# Refining a minibinder against a Marinoscillum DUF2141 domain-containing protein

Target sequence: MKVLWLMWCLWWMPKTDPVKPALVVRFEGVRYPNGYVFVGLYENQESWKKRVPSKEINFEKWTMKDGCLTGTLTDLKPGGKYGLAVLDDANGNNVVDMGLVFPLEGFGFSNFEVRGIMLPKFEDFAFTYPTPDTVVVKMRYLDF

Starting binder, 63 residues: QPIADMSPLALFMHAQDLLGRLKRAKASDPEAVPRIEAEIREAASYIKKPEGRESYLEMAARL

In silico complex, binder last:
């Protein structure tokens, strides 16, 4: 009786819109609570070398806790190869503005930990969507 | 892409890439250093905040 009722409720429940497929990204070590996390999405080495992303996304920081922030990216093609380059724009007043403040701005890459001063090649931070795990971006700040 | 047309993210990544290229050139391709230093000065001219521009140039000078 209870099992049949549950099956019946599933049949009569209002249809919900399909959950839009999304890439979940966790930003870690975000030093500053102000401004935005600015993300560029790249699809190959050529676009990465030219610094021309296929998509740019800003994430607000108001939900950040202990330097961690989660965001989602939608409209990625299954089987597609992607890479994220990320900027912590701590001095932005609403969006990454035309002002840069070295070395205060943090930067990071999808599933890649920057250890020196060299930027990675696309292949170093690329992943295939969908991923089995959350994509992690570890922020790095250069200090003198 | 012309530097004048770069987004703030693109400009940051370009400026940062030049620092890595300078360090590598000093170690293994010293003939490239003057050209890379000129590119660094050009990129710095697009950093609007004086503190950021000065910090970038100081960082480059220490490499």
């Amino acid at each position: 009786m209870k099992v049949l009722w549950l099956m019946w409720c599933l049949w009569w429940m209002p249809k919900t819109d399909p959950v839009k497929p999304a890439l979940v990204v966790r930003f870690e070590g975000v030093r500053y609570p102000n401004g935005y996390v600015f993300v560029g999405l790249y699809e190959n080495q050529e676009s990465w070398k030219k610094r021309v992303p296929s998509k740019e996304i800003n994430f607000e920081k108001w939900t950040m806790k202990d330097g961690c922030l989660t965001g989602t990216l939608t409209d990625l093609k299954p089987g597609g190869k992607y890479g994220l380059a990320v900027l912590d724009d701590a001095n932005g007043n609403n969006v990454v503005d035309m002002g840069l403040v070295f070395p205060l701005e943090g930067f990071g890459f999808s599933n890649f930990e920057v250890r020196g001063i060299m930027l990675p090649k696309f292949e170093d931070f690329a992943f295939t969507y969908p991923t089995p795990d959350t994509v992690v971006v570890k922020m790095r700040y250069l200090d003198f | 892409q012309p530097i004048a047309d770069m987004s703030p993210l693109a400009l940051f990544m370009h400026a940062q890439d030049l620092l890595g290229r300078l360090k590598r050139a000093k170690a293994s391709d010293p003939e490239a250093v003057p050209r890379i230093e000129a590119e660094i000065r050009e990129a710095a001219s697009y950093i609007k905040k004086p503190e950021g521009r000065e910090s970038y140039l100081e960082m480059a000078a220490r490499l």

The site on this DUF2141 protein combines hydrophobic strand residues (F38, A85, L87, F107, F109), the helical residue W48, and loops carrying L100, F102, I117 and L119. Charged residues include R51, E56 and D89. The binder lays its first helix across the site, supported by a loop and its third helix. All structures and changes in binding here are computed, not measured.

Each mutant is made from the running best, initially the starting binder. Mutations always refer to binder residues.

## 1. D17T+G20A

In helix 1, D17 forms a salt bridge with target R51 and packs against L119, while G20 grazes target I117 and M118. Let's talk about D17T+G20A: it is predicted to hurt binding severely.

No reliable pose emerges, and the starting binder stays. A branched threonine or the added methyl at position 20 may crowd the interface, but their effects cannot be separated.

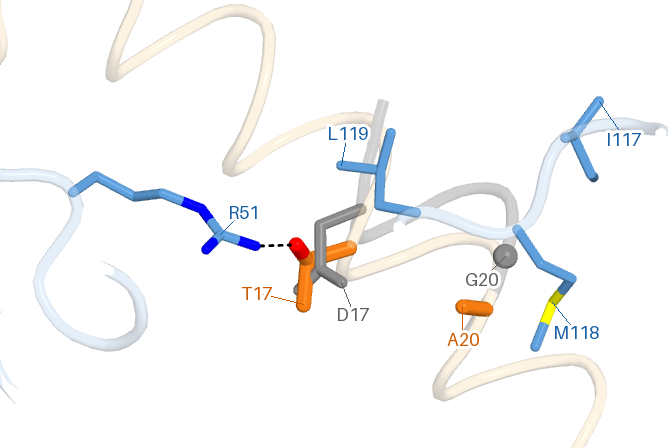
D17T+G20A near target R51, I117, M118 and L119, with old side chains gray, new ones orange and target residues blue. Each close-up shows one of several predicted models, with close polar atoms joined by dashes; the text follows the consensus of the predictions, so the two can differ.

## 2. M59V

M59, in helix 3, rests against target P103 and F144. Predicted binding after M59V is worse than that of the running best, so M59 stays.

Valine keeps both partners, but binder P8 trades target M98 for N94, and F12 loses target L100. The shorter, branched side chain may change how the helices sit.

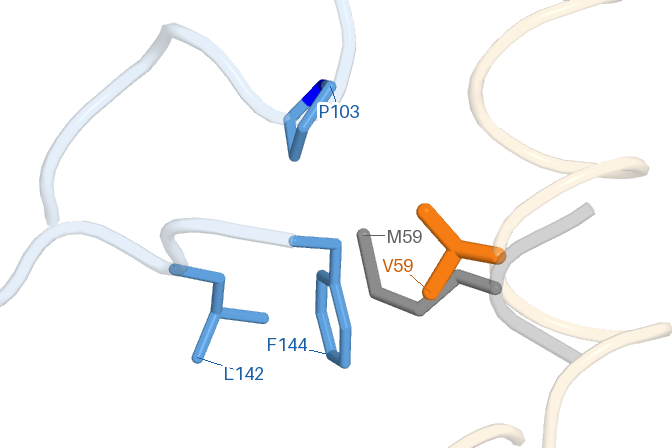
M59V near target P103, L142 and F144.

## 3. D17P+E51A

D17 pairs with target R51, and E51 in helix 3 only brushes target F102. In silico, D17P+E51A should sharply lower affinity.

The mutant has no dependable pose and is dropped. Proline disrupts helical hydrogen bonding, making it the likelier culprit, though it is not tested alone.

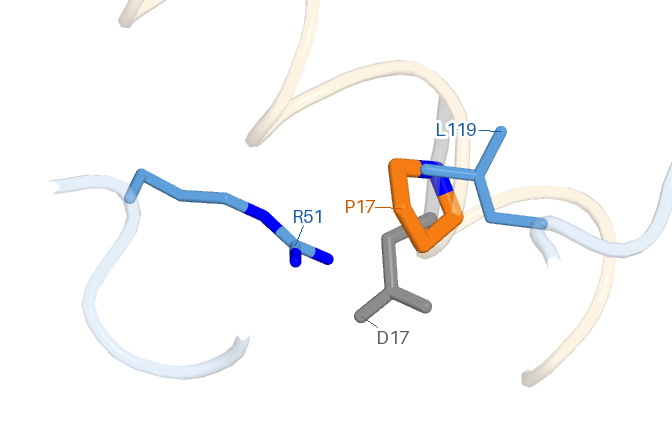
D17P, laid onto the earlier design's pose, near target R51 and L119.

## 4. M13F+E51F

M13, in helix 1, contacts target W48, A85, F109 and L119, while E51 lies at the margin by target F102. Together, M13F+E51F is predicted to help binding and becomes the running best.

F13 keeps methionine's partners and adds target V86 and F107, and F51 settles against target V101. An aromatic ring plausibly fills the hydrophobic pocket around position 13 better, but either mutation could supply the gain.

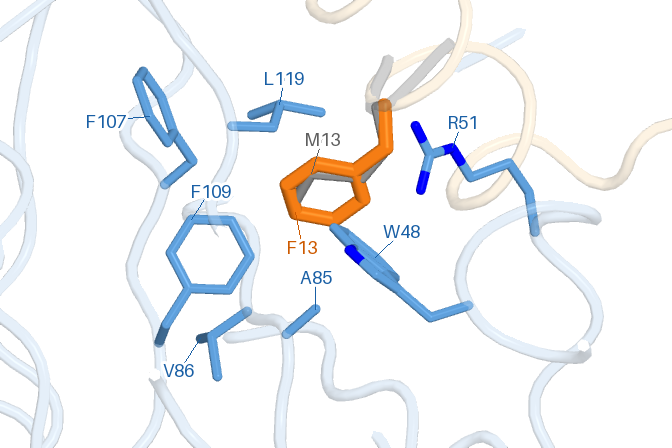
M13F among target W48, A85, V86, F107, F109 and L119.

## 5. D17G

D17 still holds its salt bridge to target R51 and leans on L119. Computed binding after D17G is better than that of the running best, and the mutation is carried forward.

Glycine hardly reaches either residue, while binder L9 exchanges target E56 for V39 and G40. Removing the side chain may let helix 1 seat more snugly. Evidently a modelled salt bridge need not be worth keeping.

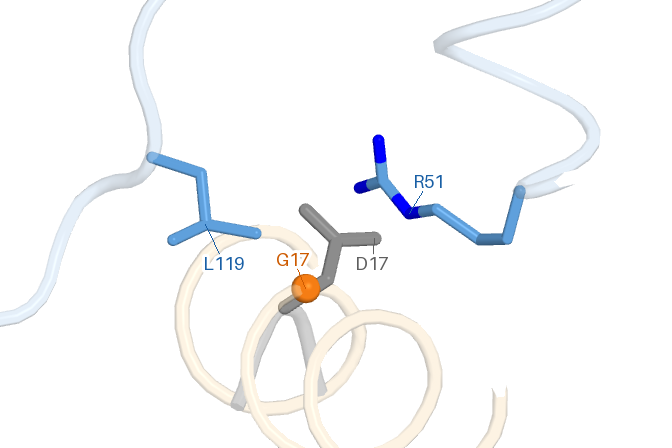
D17G near target R51 and L119.

## 6. P8K

P8, at the start of helix 1, touches target M98. In silico, P8K should leave affinity about the same, so it is not kept.

Lysine packs against target F38, L87, M98 and L100, forms a salt bridge with D89, and hydrogen-bonds to the backbone of D97 and G99. The cost of desolvating and ordering a flexible, charged side chain may cancel these gains.

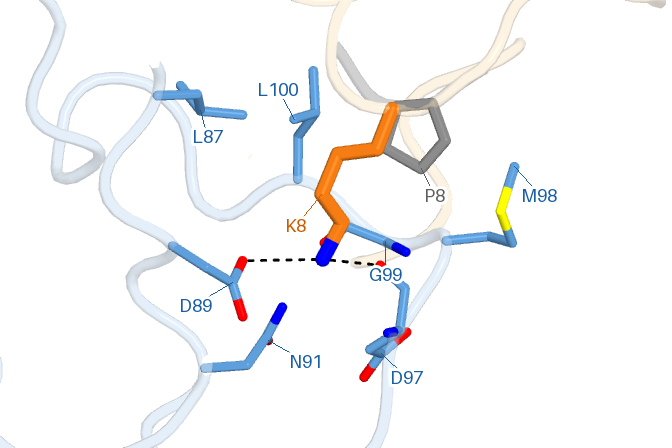
P8K near target L87, D89, D97, M98, G99 and L100.

## 7. M59F

In the running best, M59 contacts target L142 and F144. Let's talk about M59F: it makes little predicted difference to binding, and methionine stays.

The ring keeps both partners and adds target I117. Given the valine result, this position seems to need reach, with little reward for further bulk.

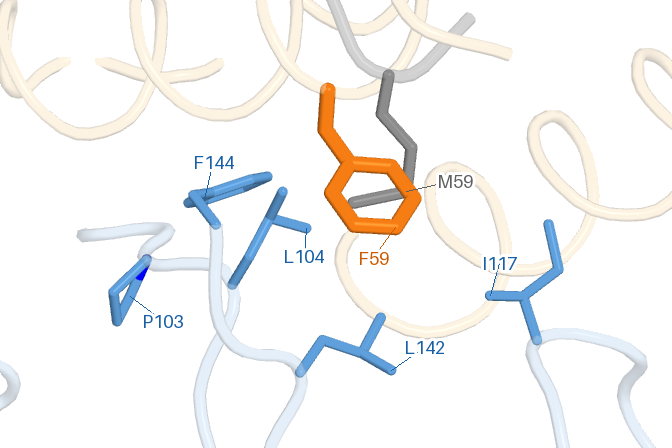
M59F near target I117, L142 and F144.

## 8. P8Y+Q16H

P8 touches target M98. Further along helix 1, Q16 packs against target L119 and hydrogen-bonds to the I117 backbone. Predicted binding after P8Y+Q16H is better than that of the running best, and both mutations are carried forward.

Y8 packs against target F38, L87 and the M98–L100 stretch, and hydrogen-bonds to D89, N91, E105 and the A90 backbone. H16 keeps glutamine's contacts and adds target F102, F107 and L142. Both rings combine packing with hydrogen bonding, which may suit these partly polar surroundings, but neither can be credited alone.

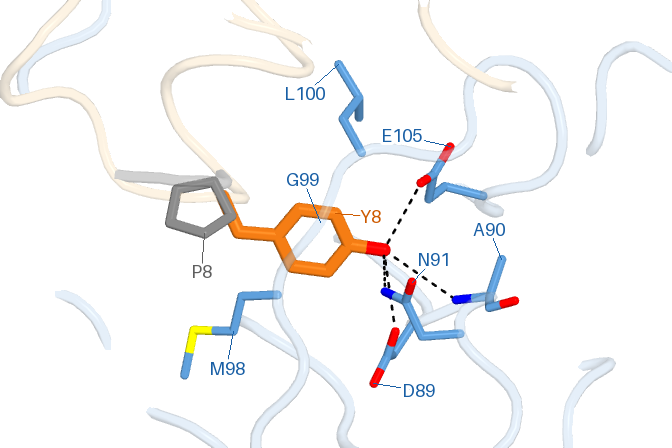
P8Y among target D89, A90, N91, M98, G99, L100 and E105.

## 9. L9F

L9, in helix 1, lies on target F38, V39, G40, E56 and L87. In silico, L9F should greatly lower affinity, so leucine stays.

The ring reaches target Y42, A85 and V86, but neighbouring Y8 loses its packing on target F38 and its hydrogen bond to D89. Phenylalanine is probably too large to fit without disturbing that neighbour.

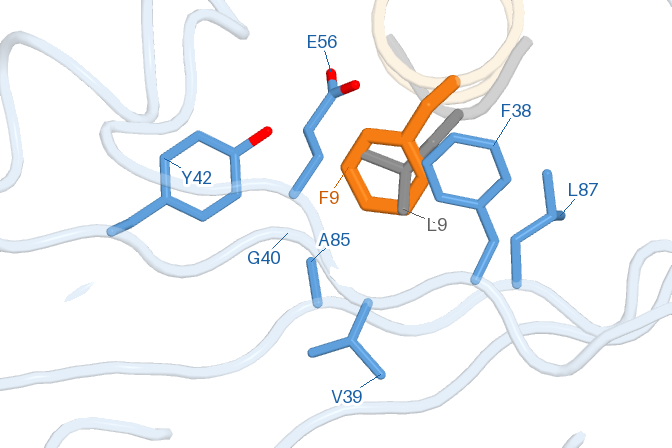
L9F near target F38, V39, G40, Y42, A85 and L87.

## 10. Y8P+K49D

Y8 packs and hydrogen-bonds around target D89 and E105. K49, in a binder loop, forms a salt bridge with target D97, hydrogen-bonds to N91 and contacts G99 and V101. The pair Y8P+K49D is predicted to hurt binding and is discarded.

Both new residues merely skim the target, and the polar contacts vanish. Aspartate may also be repelled by target D97, though the blame cannot be apportioned.

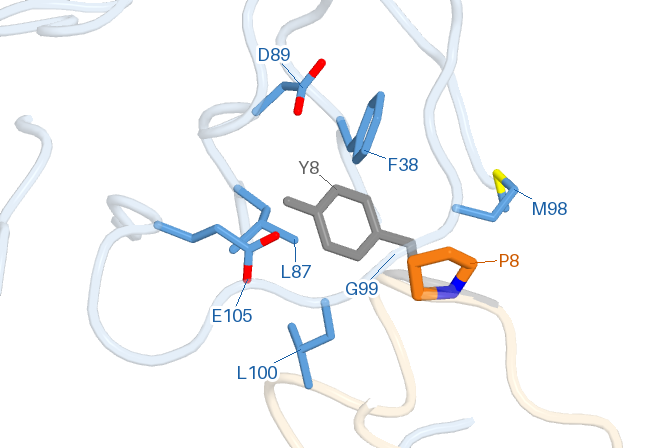
Y8P near target F38, L87, D89, M98, L100 and E105.

## 11. H16V+K23F

H16 contacts target F102, F107, L119 and L142 and hydrogen-bonds to the I117 backbone. K23, also in helix 1, grazes target I117. Modelled binding after H16V+K23F is worse than that of the running best, which stands.

Valine retains only F102 and L119, while F23 packs against I117. Those losses at position 16 plausibly outweigh the new contact, although neither mutation is isolated.

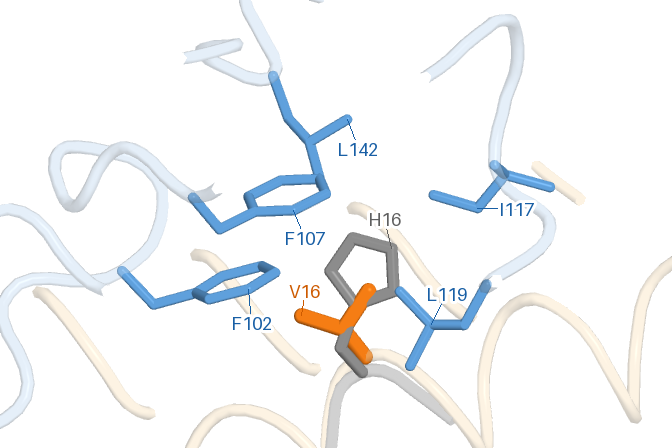
H16V near target F102, F107, I117, L119 and L142.

## 12. F13N+G17I

F13 fills the pocket by target W48, F107 and F109, and G17 sits lightly near target R51 and L119. In silico, F13N+G17I should lower affinity drastically.

No credible pose is found, and the mutant is dropped. Asparagine would put a polar group in a hydrophobic pocket, and isoleucine would add bulk where glycine is favored. Either could be responsible.

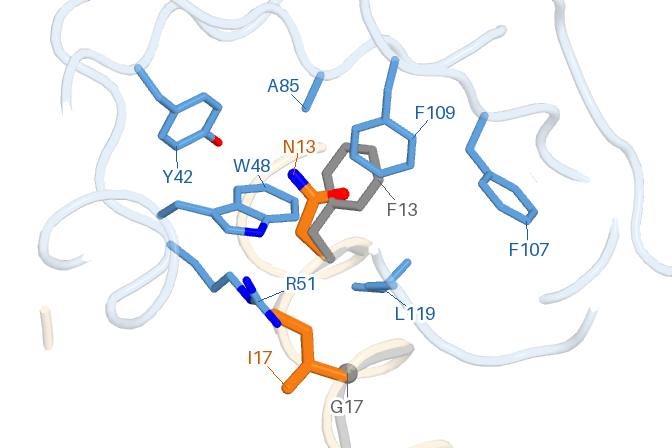
F13N+G17I, laid onto the earlier design's pose, near target W48, R51, F107, F109 and L119.

## 13. L19F

L19, in helix 1, contacts target F102 and I117. Let's talk about L19F: it leaves predicted binding roughly unchanged, so leucine stays.

F19 keeps F102 but loses I117. Binder Y46 gains a backbone hydrogen bond with target L100, while Y8 loses its bond to target D89. Such gains and losses may balance.

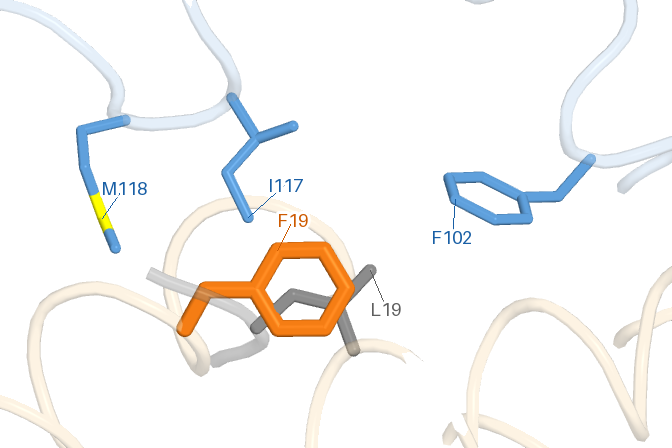
L19F near target F102, I117 and M118.

## 14. L19H

The same leucine, against target F102 and I117, now becomes histidine. Predicted binding after L19H is far worse than that of the running best, and it is not kept.

The pose shifts: H19 touches target L100 and I117, and Y8 loses target M98, G99 and its hydrogen bond to D89. Since phenylalanine is tolerated, polarity is a likelier problem than size.

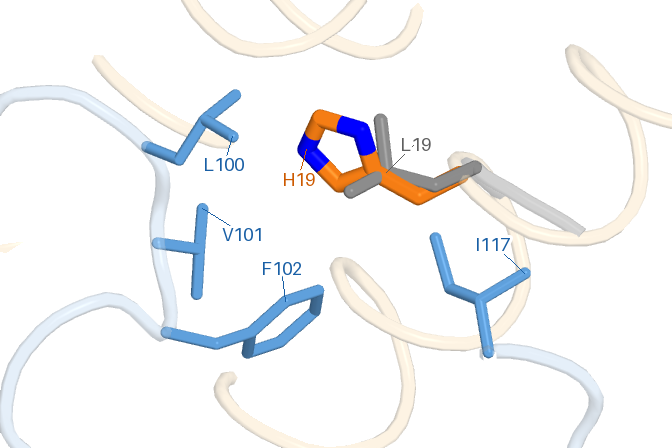
L19H near target L100, V101, F102 and I117.

## 15. G52V

G52, in helix 3, lies close to target L100, V101 and F102 with little contact. In silico, G52V should lower affinity, so glycine stays.

Valine packs against F102, but F12 loses target L100, and Y8 loses target M98 and its hydrogen bond to D89. The added bulk may wedge the binder away from this loop.

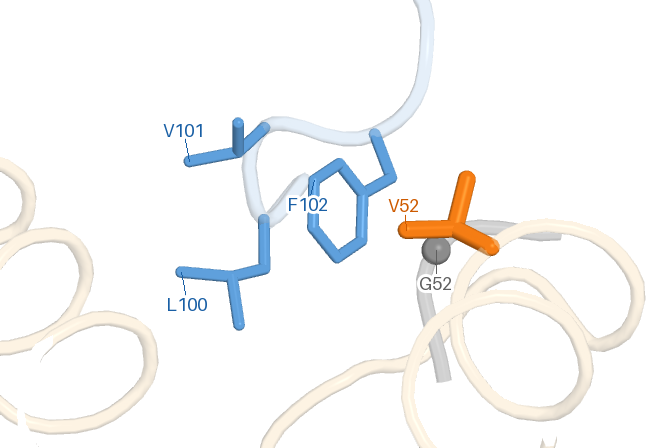
G52V near target L100, V101 and F102.

## 16. A10Q+F13A

In helix 1, A10 brushes target R51, and F13 occupies the pocket by target W48 and A85. The combination A10Q+F13A is predicted to hurt binding badly and is discarded.

It yields no trustworthy pose. Alanine would leave the pocket largely empty, a plausible cause, though glutamine may contribute.

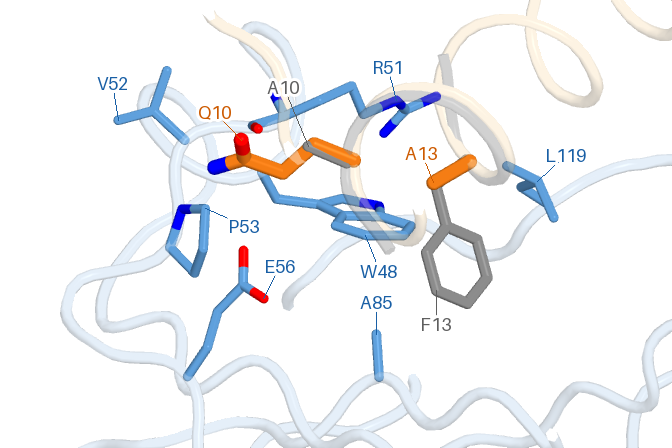
A10Q+F13A, laid onto the earlier design's pose, near target W48, R51, A85 and L119.

## What this target wants

The overall best is mutant 8, carrying P8Y+M13F+Q16H+D17G+E51F. Its modelled interface is confident, and its predicted binding is far better than the starting binder's.

Final sequence: QPIADMSYLALFFHAHGLLGRLKRAKASDPEAVPRIEAEIREAASYIKKPFGRESYLEMAARL

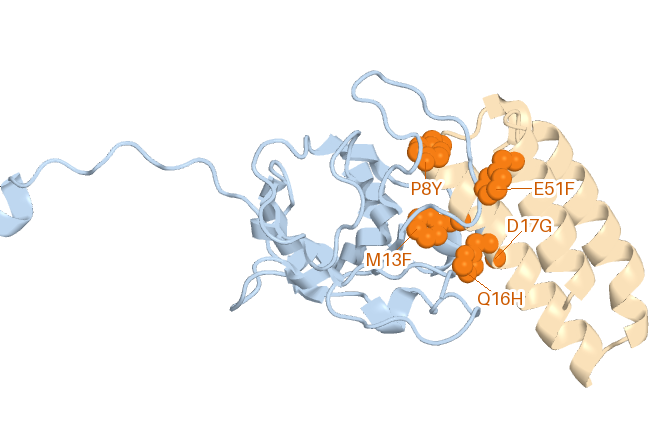
The final complex, with the target pale blue, the binder pale orange and side chains that differ from the start as orange spheres.

The predictions favor an interface carried by binder helix 1. Position 13 suits a large hydrophobic ring in the pocket by target W48, F107 and F109, alongside the never-mutated F12. Tyrosine at 8 and histidine at 16, favored as a pair, offer both packing and hydrogen bonds. Position 9 prefers leucine to phenylalanine, position 19 a hydrophobic side chain, and positions 17 and 52 glycine.

Outside that helix, the best model has K49 paired with target D97, F51 against target V101, and a long hydrophobic side chain at 59. The separate contributions of K49 and F51 remain untested.

The predictions argue against extra bulk at 9, 17 and 52, a polar residue at 19 and a short one at 59. Small or polar residues at 13 also look unfavorable, though they appear only in double mutants. Added contacts are not enough in themselves, especially when they disturb the packing and hydrogen bonds of Y8.